The target is a DUF1343 domain-containing protein from Bacteroidota.

Target sequence: MDAVVFDIQDVGARFYTYISTMHYVMEACAANGKEFIVLDRPNPNDYVDGPVRRKGFESFVGMHPIPVLHGLTVGELARMINGEKWLNTADTCHLQVVTMEHWRHGDACHLPVKPSPNLPNPQAVRLYPSLCLFEGTIVSVGRGTDFPFQVLGCPDAKYGTFQFTPVSLPGFDANPLQKDKRCYGIDLREMPFEGGFSLRFLLDFYRKAGKDRRAFFSRPEWFDLLAGSGELRRQITGGMTEKEIRASWQPELKAYRQMRKKYLLYEER

Starting nanobody, numbered sequentially along the chain: QVQLVESGGGLVQAEGSLRLSCLVSGDTFITANLGWYRQAPGKQREFVARILVTGSTTYADSVRGRFTISKDNSKKTLYLQMGSLQPEDTAVYYCRLFGPDDYWGQGTQVTVSS

This is the structural model for those sequences.
């Protein structure tokens, strides 16, 4: 094989593993003298927001020191990976990006192909960056239902009035969090949501946990890998507001925005 | 399914060395988050060392400079090289693979005599 072609619809979030797979394919191409070709696609979460992944928190859900929402297409991200020399190899990857026509950062995104079975529609894709961190907590995001990443709930009525029961869905999610338990929470399927990365859901559920807050982060190491550091969890347990937490991101986001400019292939709207 | 099997434990004199191995079955070794933990009698399990998917390592303060974590992707094996061992290092050592799910090995006993 003289070239490898990457043609996958990403969702634009650091912890969505398609970009980590791309990283390994790029390393393999560099190591074997193969050309790597990206057929570029829109980023449906085209923002720059959230905490930057810090040293010591590298994982398959956070391979690059970028914010949760990186504001890049996969083609642009491949250029950044190459240009910042993030591949674990002495050589750069021989990269070609086939650009989109008539697309700019900020354009509305219509996805012709859903990214995965658990992200079945545009609402789930928009909510995903703000809900994925719950996967390190006691809170179900609706895996094992017909509406994954569109609901939140726990088996305690204090969390809300909307009810759902996750069940085994062979081929989708055989053992979802809170399986066979009636969960109470909120229905986000038709809630207007502007997009971006919001902490309001996570902070709301943490507050509602009340006396159960000590057990809220059921998988704290996994939460921290998704968040890109231990800082967010410490800020939440320490009682910081969303405004204060977001302010703490700004120095690293400013530096990231400058680095990002070098790799853009499309105008910003 | 993922299974983790530790080996290499045993009895060693203070200031001695020991190398632990953890063989990981399954198809996710290369993308896995891997680590070593230990539990001394009457104490809670504690973090020892972690190796990230990129090869970057993190150590507990109590072992930094004495222990080295590493992995061999071709053998699907995680290692812990333990040097300058002291009696307080006596514990059952567990290997861990964590991510969307959490997997632990059975543990291997390390006993450091004075």
């Amino acid at each position: 094989m003289d070239a490898v072609v990457f043609d996958i619809q990403d969702v634009g979030a650091r912890f969505y593993t398609y970009i980590s797979t791309m990283h390994y394919v790029m390393e393999a191409c560099a190591a074997n003298g193969k050309e790597f070709i990206v057929l570029d696609r829109p980023n449906p979460n085209d923002y720059v927001d959230g905490p930057v992944r810090r040293k010591g928190f590298e994982s398959f859900v956070g391979m690059h020191p970028i914010p949760v929402l990186h504001g890049l297409t996969v083609g642009e991200l491949a250029r950044m990976i190459n240009g910042e020399k993030w591949l674990n190899t002495a050589d750069t990857c021989h990269l070609q990006v086939v650009t989109m026509e008539h697309w700019r950062h900020g354009d509305a995104c219509h996805l012709p192909v859903k990214p995965s079975p658990n992200l079945p529609n545009p609402q789930a894709v928009r909510l995903y960056p703000s809900l994925c961190l719950f996967e390190g907590t006691i809170v179900s995001v609706g895996r094992g239902t017909d509406f994954p990443f569109q609901v939140l709930g726990c088996p305690d009525a204090k969390y809300g009035t909307f009810q759902f029961t996750p069940v085994s869905l062979p081929g989708f999610d055989a053992n979802p969090l809170q399986k066979d338990k009636r969960c109470y929470g909120i229905d986000l399927r038709e809630m207007p949501f502007e997009g971006g990365f919001s902490l309001r859901f996570l902070l709301d559920f943490y507050r509602k946990a009340g006396k159960d807050r000590r057990a809220f982060f059921s998988r704290p190491e996994w939460f921290d890998l998704l968040a890109g550091s231990g800082e967010l969890r410490r800020q939440i347990t320490g009682g910081m507001t969303e405004k204060e937490i977001r302010a703490s991101w700004q120095p690293e986001l400013k530096a990231y925005r400058q680095m990002r400019k070098k790799y853009l292939l499309y105008e910003e709207r | 399914q993922v299974q983790l099997v530790e080996s290499g434990g045993g009895l060693v004199q203070a200031e001695g060395s020991l190398r632990l191995s953890c063989l990981v079955s399954g198809d996710t070794f290369i993308t896995a988050n891997l680590g070593w933990y230990r539990q001394a009698p009457g104490k809670q399990r504690e973090f020892v060392a972690r190796i990230l998917v990129t090869g970057s390592t993190t150590y507990a303060d109590s072992v930094r400079g004495r222990f080295t974590i590493s992995k061999d992707n071709s053998k699907k094996t995680l290692y812990l090289q333990m040097g300058s061992l002291q009696p307080e290092d006596t514990a059952v050592y567990y290997c861990r693979l964590f991510g969307p799910d959490d997997y632990w090995g059975q543990g291997t006993q390390v006993t450091v005599s004075s």

All structures and binding verdicts here are modelled predictions rather than measurements.

## Round 1

G99N/P100R changes CDR3 of the starting binder, which has no reliable pose to read contacts from. The predicted binding outlook is strongly positive, and both mutations carry forward. Both new residues pack against target W222 and hydrogen-bond through their backbones to target R219. R100 also forms a salt bridge with target D173, despite positive R143 nearby. The pair probably anchors the loop.

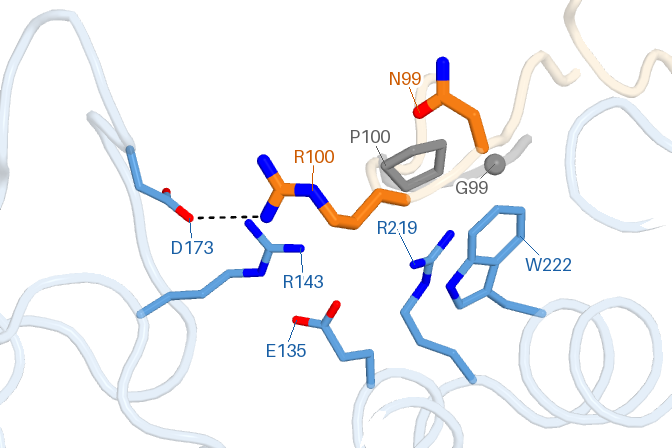
G99N/P100R near target D173, R219 and W222, with old side chains gray, new ones orange and target residues blue. Dashes in these pictures mark polar contacts in a single prediction; some don't hold up in repeat predictions, and the text doesn't count them.

## Round 2

V53I/D102R alters a CDR2 valine resting on target S59 and a CDR3 aspartate grazing target R219. I'd call it neutral for predicted binding, so round 1 stands. I53 additionally reaches target M63, while R102 only brushes target P220 and E221. Gains and losses elsewhere may cancel.

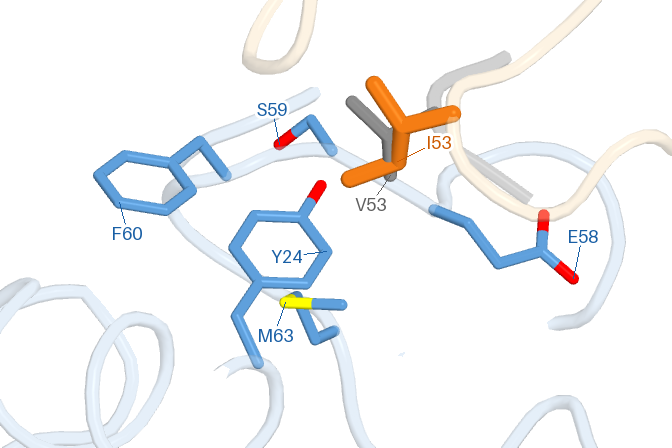
V53I beside target S59, F60 and M63.

## Round 3

In I30V/V53T/R100S, CDR1's I30 starts out skimming target Y24, V53 lies on target S59, and R100 pairs with target D173. This is likely a wash and isn't kept. V30 loses contact, T53 still meets S59, and S100 retains only the backbone bond to target R219, suggesting that the salt bridge is dispensable.

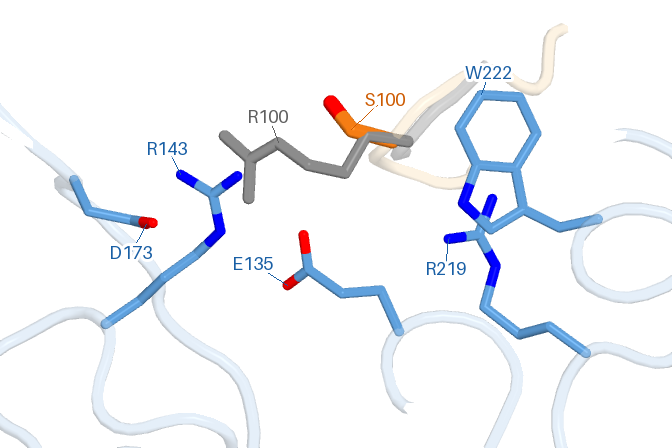
R100S near target R143, D173 and R219.

## Round 4

N33K/L52R replaces CDR1's N33, which touches target L225, and CDR2's L52, which touches target E58. The modelled outlook is strongly negative. No dependable pose remains, so I can only guess that these long, charged side chains don't fit.

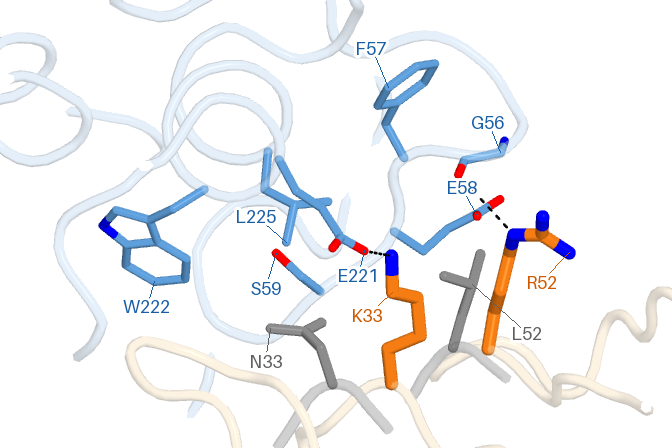
N33K/L52R with target E58, S59 and L225.

## Round 5

S56R/R100E changes a CDR2 serine with no lasting contact and the arginine bridging to target D173. I'd call it a predicted winner, and it becomes the best design so far. Binder R56 packs against target K55 and E58, forming a salt bridge with the latter. E100 keeps the backbone bond to target R219 but sits near negative E135. The new bridge plausibly outweighs the repulsions, though neither mutation is tested alone.

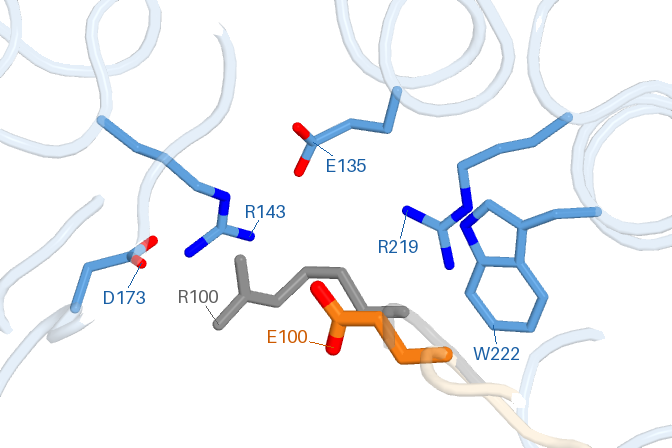
R100E near target E135, D173 and R219.

## Round 6

N33G/T54L/F98L touches all three loops. Binder N33 now hydrogen-bonds to target E58's backbone, T54 rests on E58 and bonds through its backbone to target N88, and F98 contacts target E221, W222 and L225. This is likely a major setback. With no credible pose left, the contacts can't identify a culprit.

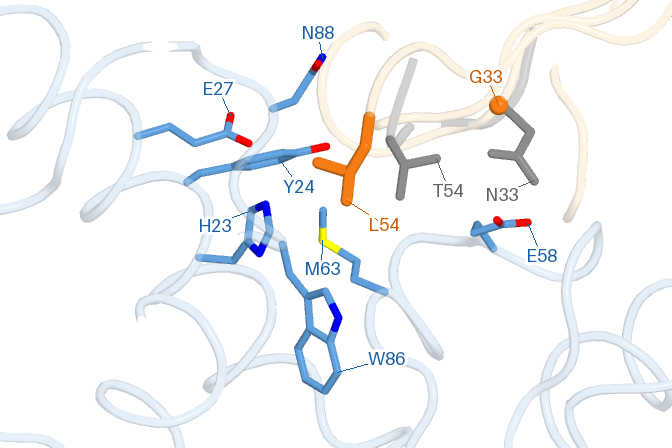
T54L/N33G, laid onto the earlier design's pose, near target Y24, E58 and N88.

## Round 7

I30M/R56I swaps the isoleucine whose backbone now bonds to target Y24 and the arginine paired with target E58. The predicted outlook is sharply negative. M30 hardly reaches Y24, and I56 touches E58 without a charge to offer. Losing both polar links probably explains the drop.

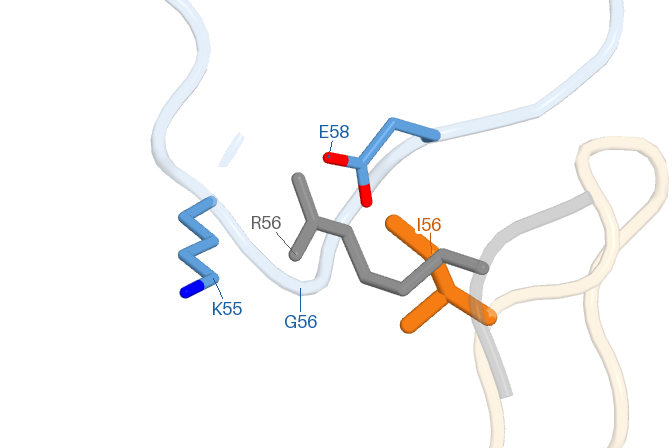
R56I beside target K55, G56 and E58.

## Round 8

L52A/R56K shortens the leucine lying on target G56 and E58, and exchanges the bridging arginine for lysine. I'd call it a heavy loser for predicted binding. Both still touch E58, but the salt bridge disappears while repulsion from target K55 remains. Hydrogen bonds to target Y24, E58 and N88 also go. Positive charge alone may be insufficient at 56.

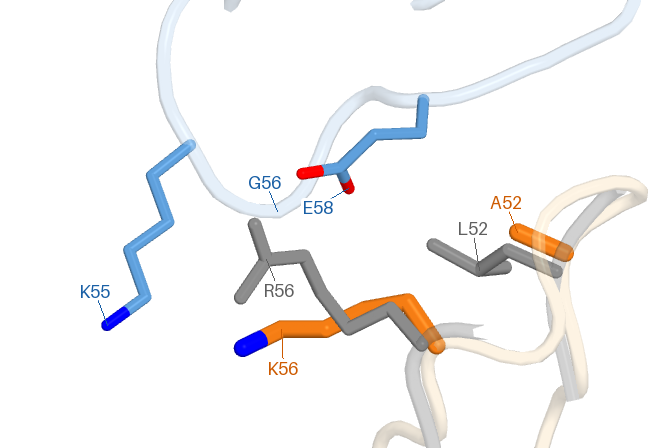
R56K/L52A beside target K55, G56 and E58.

## Round 9

V53F/R56E enlarges the valine now against target S59 and M63 and reverses the charge facing target E58. It is likely a severe setback. The model finds no convincing pose. Crowding at 53 and repulsion at 56 are both plausible.

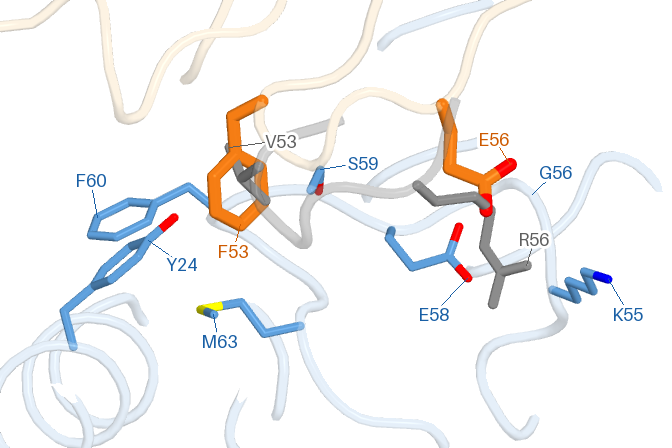
V53F/R56E near target E58, S59 and M63.

## Round 10

F98L, alone this time, replaces the CDR3 ring contacting target E221, W222 and L225. The computed outlook is positive, making this the best design so far. L98 packs only against L225, while binder N99 makes a backbone bond to target R219. A smaller hydrophobic side chain may let the loop settle. That points to N33G or T54L, or the combination, as round 6's problem.

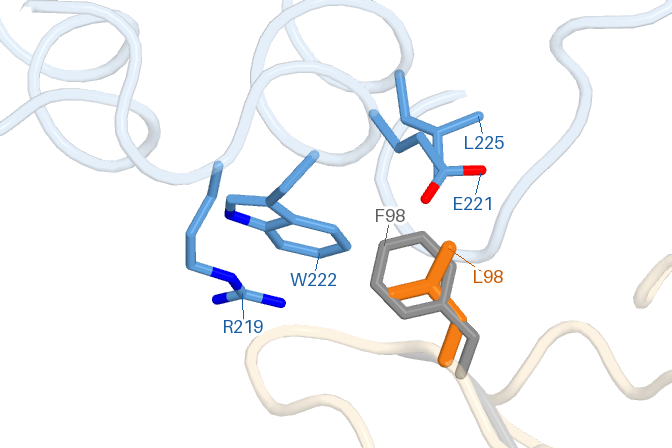
F98L beside target E221, W222 and L225.

## Round 11

R96A/D101E removes CDR3's salt bridge to target E221 and lengthens an aspartate at the edge of target R219. I'd call it a big predicted loser. A96 loses contact, E101 only skims target N175 and R219, and the binder shifts. Its framework R45 takes over E221, but CDR1's links to target Y24 and E58 break. R96 probably holds the orientation.

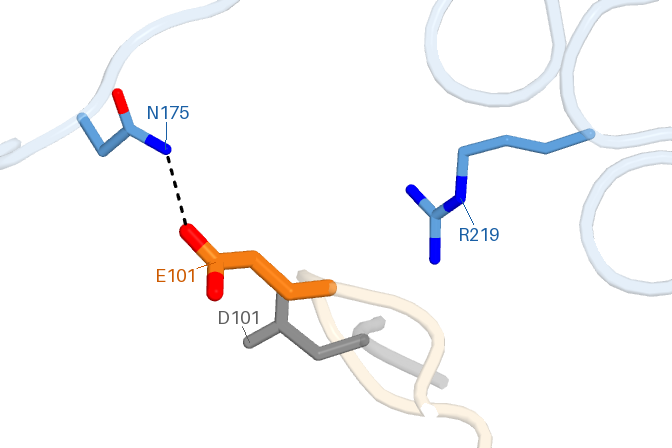
D101E near target N175 and R219.

## Round 12

L52F/E100R/D101E changes the leucine on target E58, the glutamate against target W222 and the aspartate grazing target R219. This is likely an improvement, and all three carry forward. F52 covers target G56 and E58, R100 restores the bridge to target D173, and E101 remains peripheral. Broader packing and better charge pairing could both contribute.

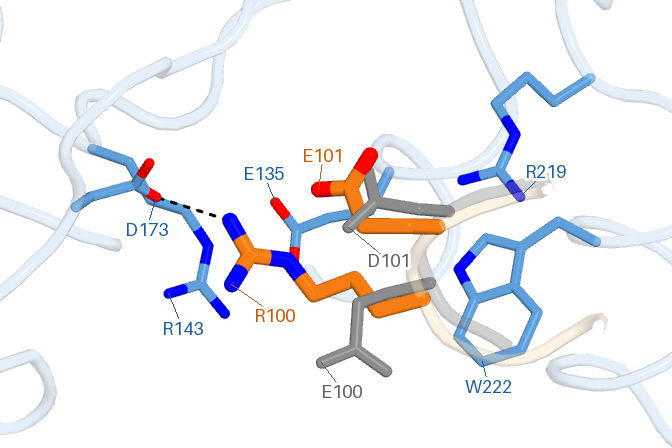
E100R/D101E near target R143, D173 and R219.

## Round 13

F52Y/N99Y/R100F alters the ring over target G56 and E58, plus both residues whose backbones bond to target R219. The predicted outlook is very negative. Y52 gains a hydrogen bond to G56's backbone, Y99 contacts target F60 and loses R219, and F100 trades target D173 for packing on T17 and V61. Two extra rings may distort CDR3.

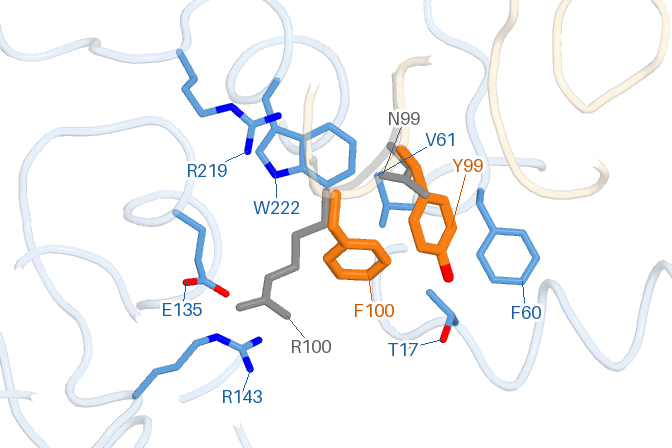
R100F/N99Y near target T17, F60, V61 and R219.

## Round 14

T54H/R56E/D102E replaces the threonine contacting target E58 and N88, the arginine paired with E58, and an aspartate brushing target R219. I'd call it a substantial loser in the model. H54 preserves its contacts and E102 has none that last. E56 bridges to target K55 but faces E58's like charge, and CDR3 loses backbone bonds to R219. Pairing with K55 apparently can't compensate.

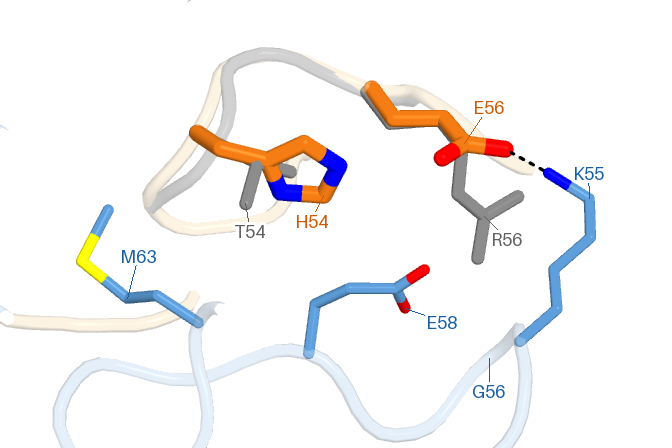
T54H/R56E near target K55, E58 and M63.

## Round 15

F52D/R56E substitutes acids for the ring and the arginine that flank target E58. It is likely a setback. Both new carboxylates sit near E58's own and the salt bridge is gone, so repulsion is a reasonable explanation.

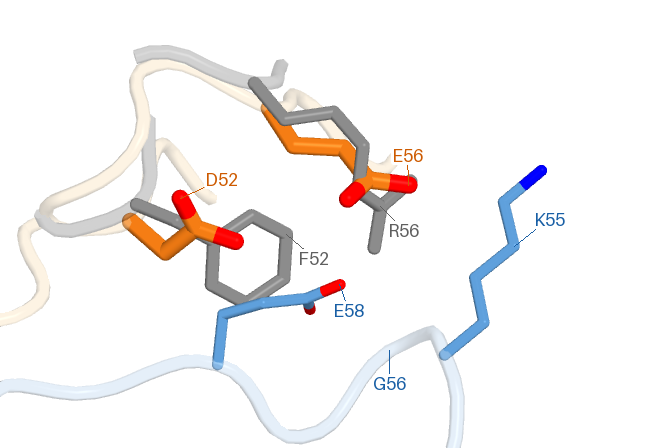
R56E/F52D beside target K55, G56 and E58.

## Round 16

In T31N/N33G/G55R, binder T31 starts on target F60, N33 engages target E58 and S59, and G55 just reaches target N88. The modelled outlook is strongly negative. N31 keeps F60 and R55 gains a salt bridge to target E27, but G33 loses contact, and backbone bonds to target Y24 and N88 vanish. As in round 6, removing N33's side chain is a suspect.

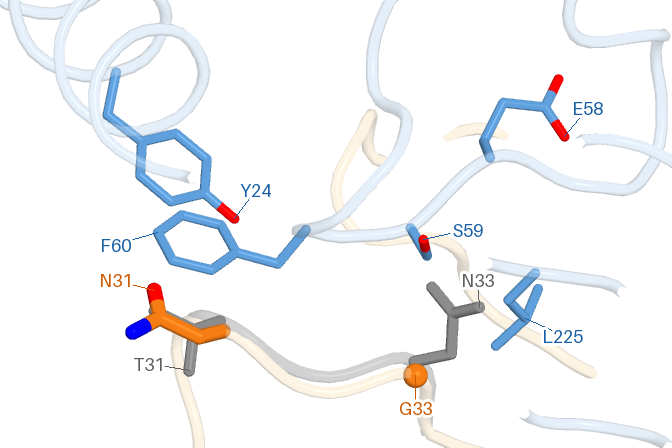
T31N/N33G near target E58, S59 and F60.

## Round 17

T54D/G55P/E101Y changes the threonine bonded to target N88, the neighboring glycine that grazes it, and the glutamate skimming target R219. I'd call it a predicted loser. Y101 gains hydrogen bonds to target D173 and R219, but D54 scarcely reaches N88, P55 loses contact, and the bonds to target Y24 go. Proline may be reshaping CDR2.

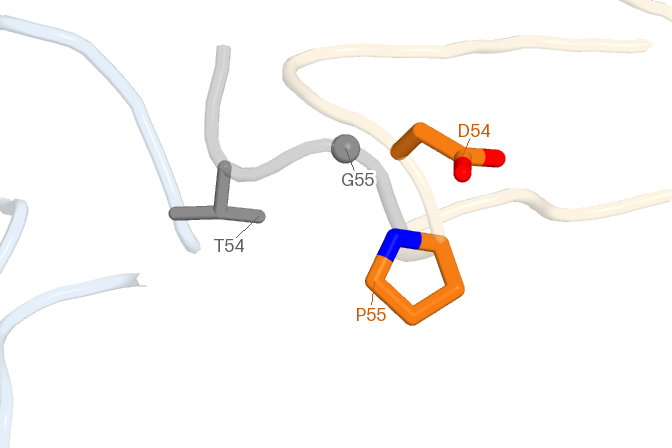
T54D/G55P, with the old binder laid onto the new pose and no target residue close enough to draw.

## The overall best design

Round 12's design carries L52F/S56R/F98L/G99N/P100R/D101E. It has a confidently modelled interface and is predicted to bind far better than the start.

Final sequence: QVQLVESGGGLVQAEGSLRLSCLVSGDTFITANLGWYRQAPGKQREFVARIFVTGRTTYADSVRGRFTISKDNSKKTLYLQMGSLQPEDTAVYYCRLLNREDYWGQGTQVTVSS

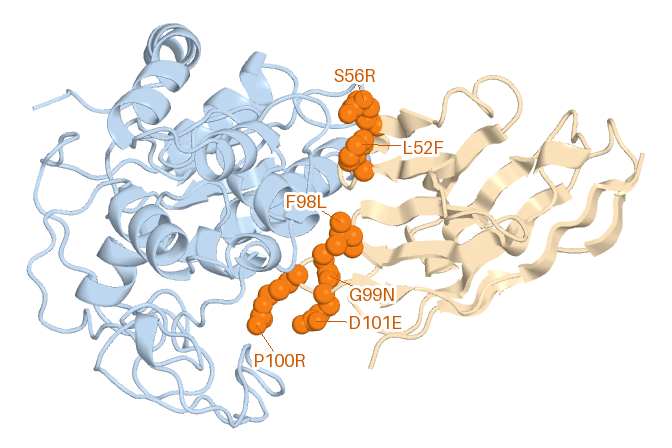
The whole final complex, target pale blue and binder pale orange, with side chains that differ from the start as orange spheres.

The predictions favor gripping two patches, although most preferences are inferred from grouped mutations. Around target E58, they favor arginine at binder 56 for the salt bridge, asparagine at 33 for a hydrogen bond, and a sizeable hydrophobic residue at 52. Binder I30, T31, V53 and T54 support this by packing against target S59, F60 and M63 or bonding through their backbones to Y24 and N88.

Around target R219 to L225, they favor arginine at binder 96 opposite E221, leucine over phenylalanine at 98 against L225, and backbone bonds from 99 and 100 to R219. Asparagine suits 99, and arginine at 100 reaches target D173, though serine and glutamate appear tolerated there.

The model argues against acids facing target E58, stripping the side chain from binder 33 or 96, and aromatic rings at both 99 and 100. New contacts seldom seem to pay when existing hydrogen bonds are lost.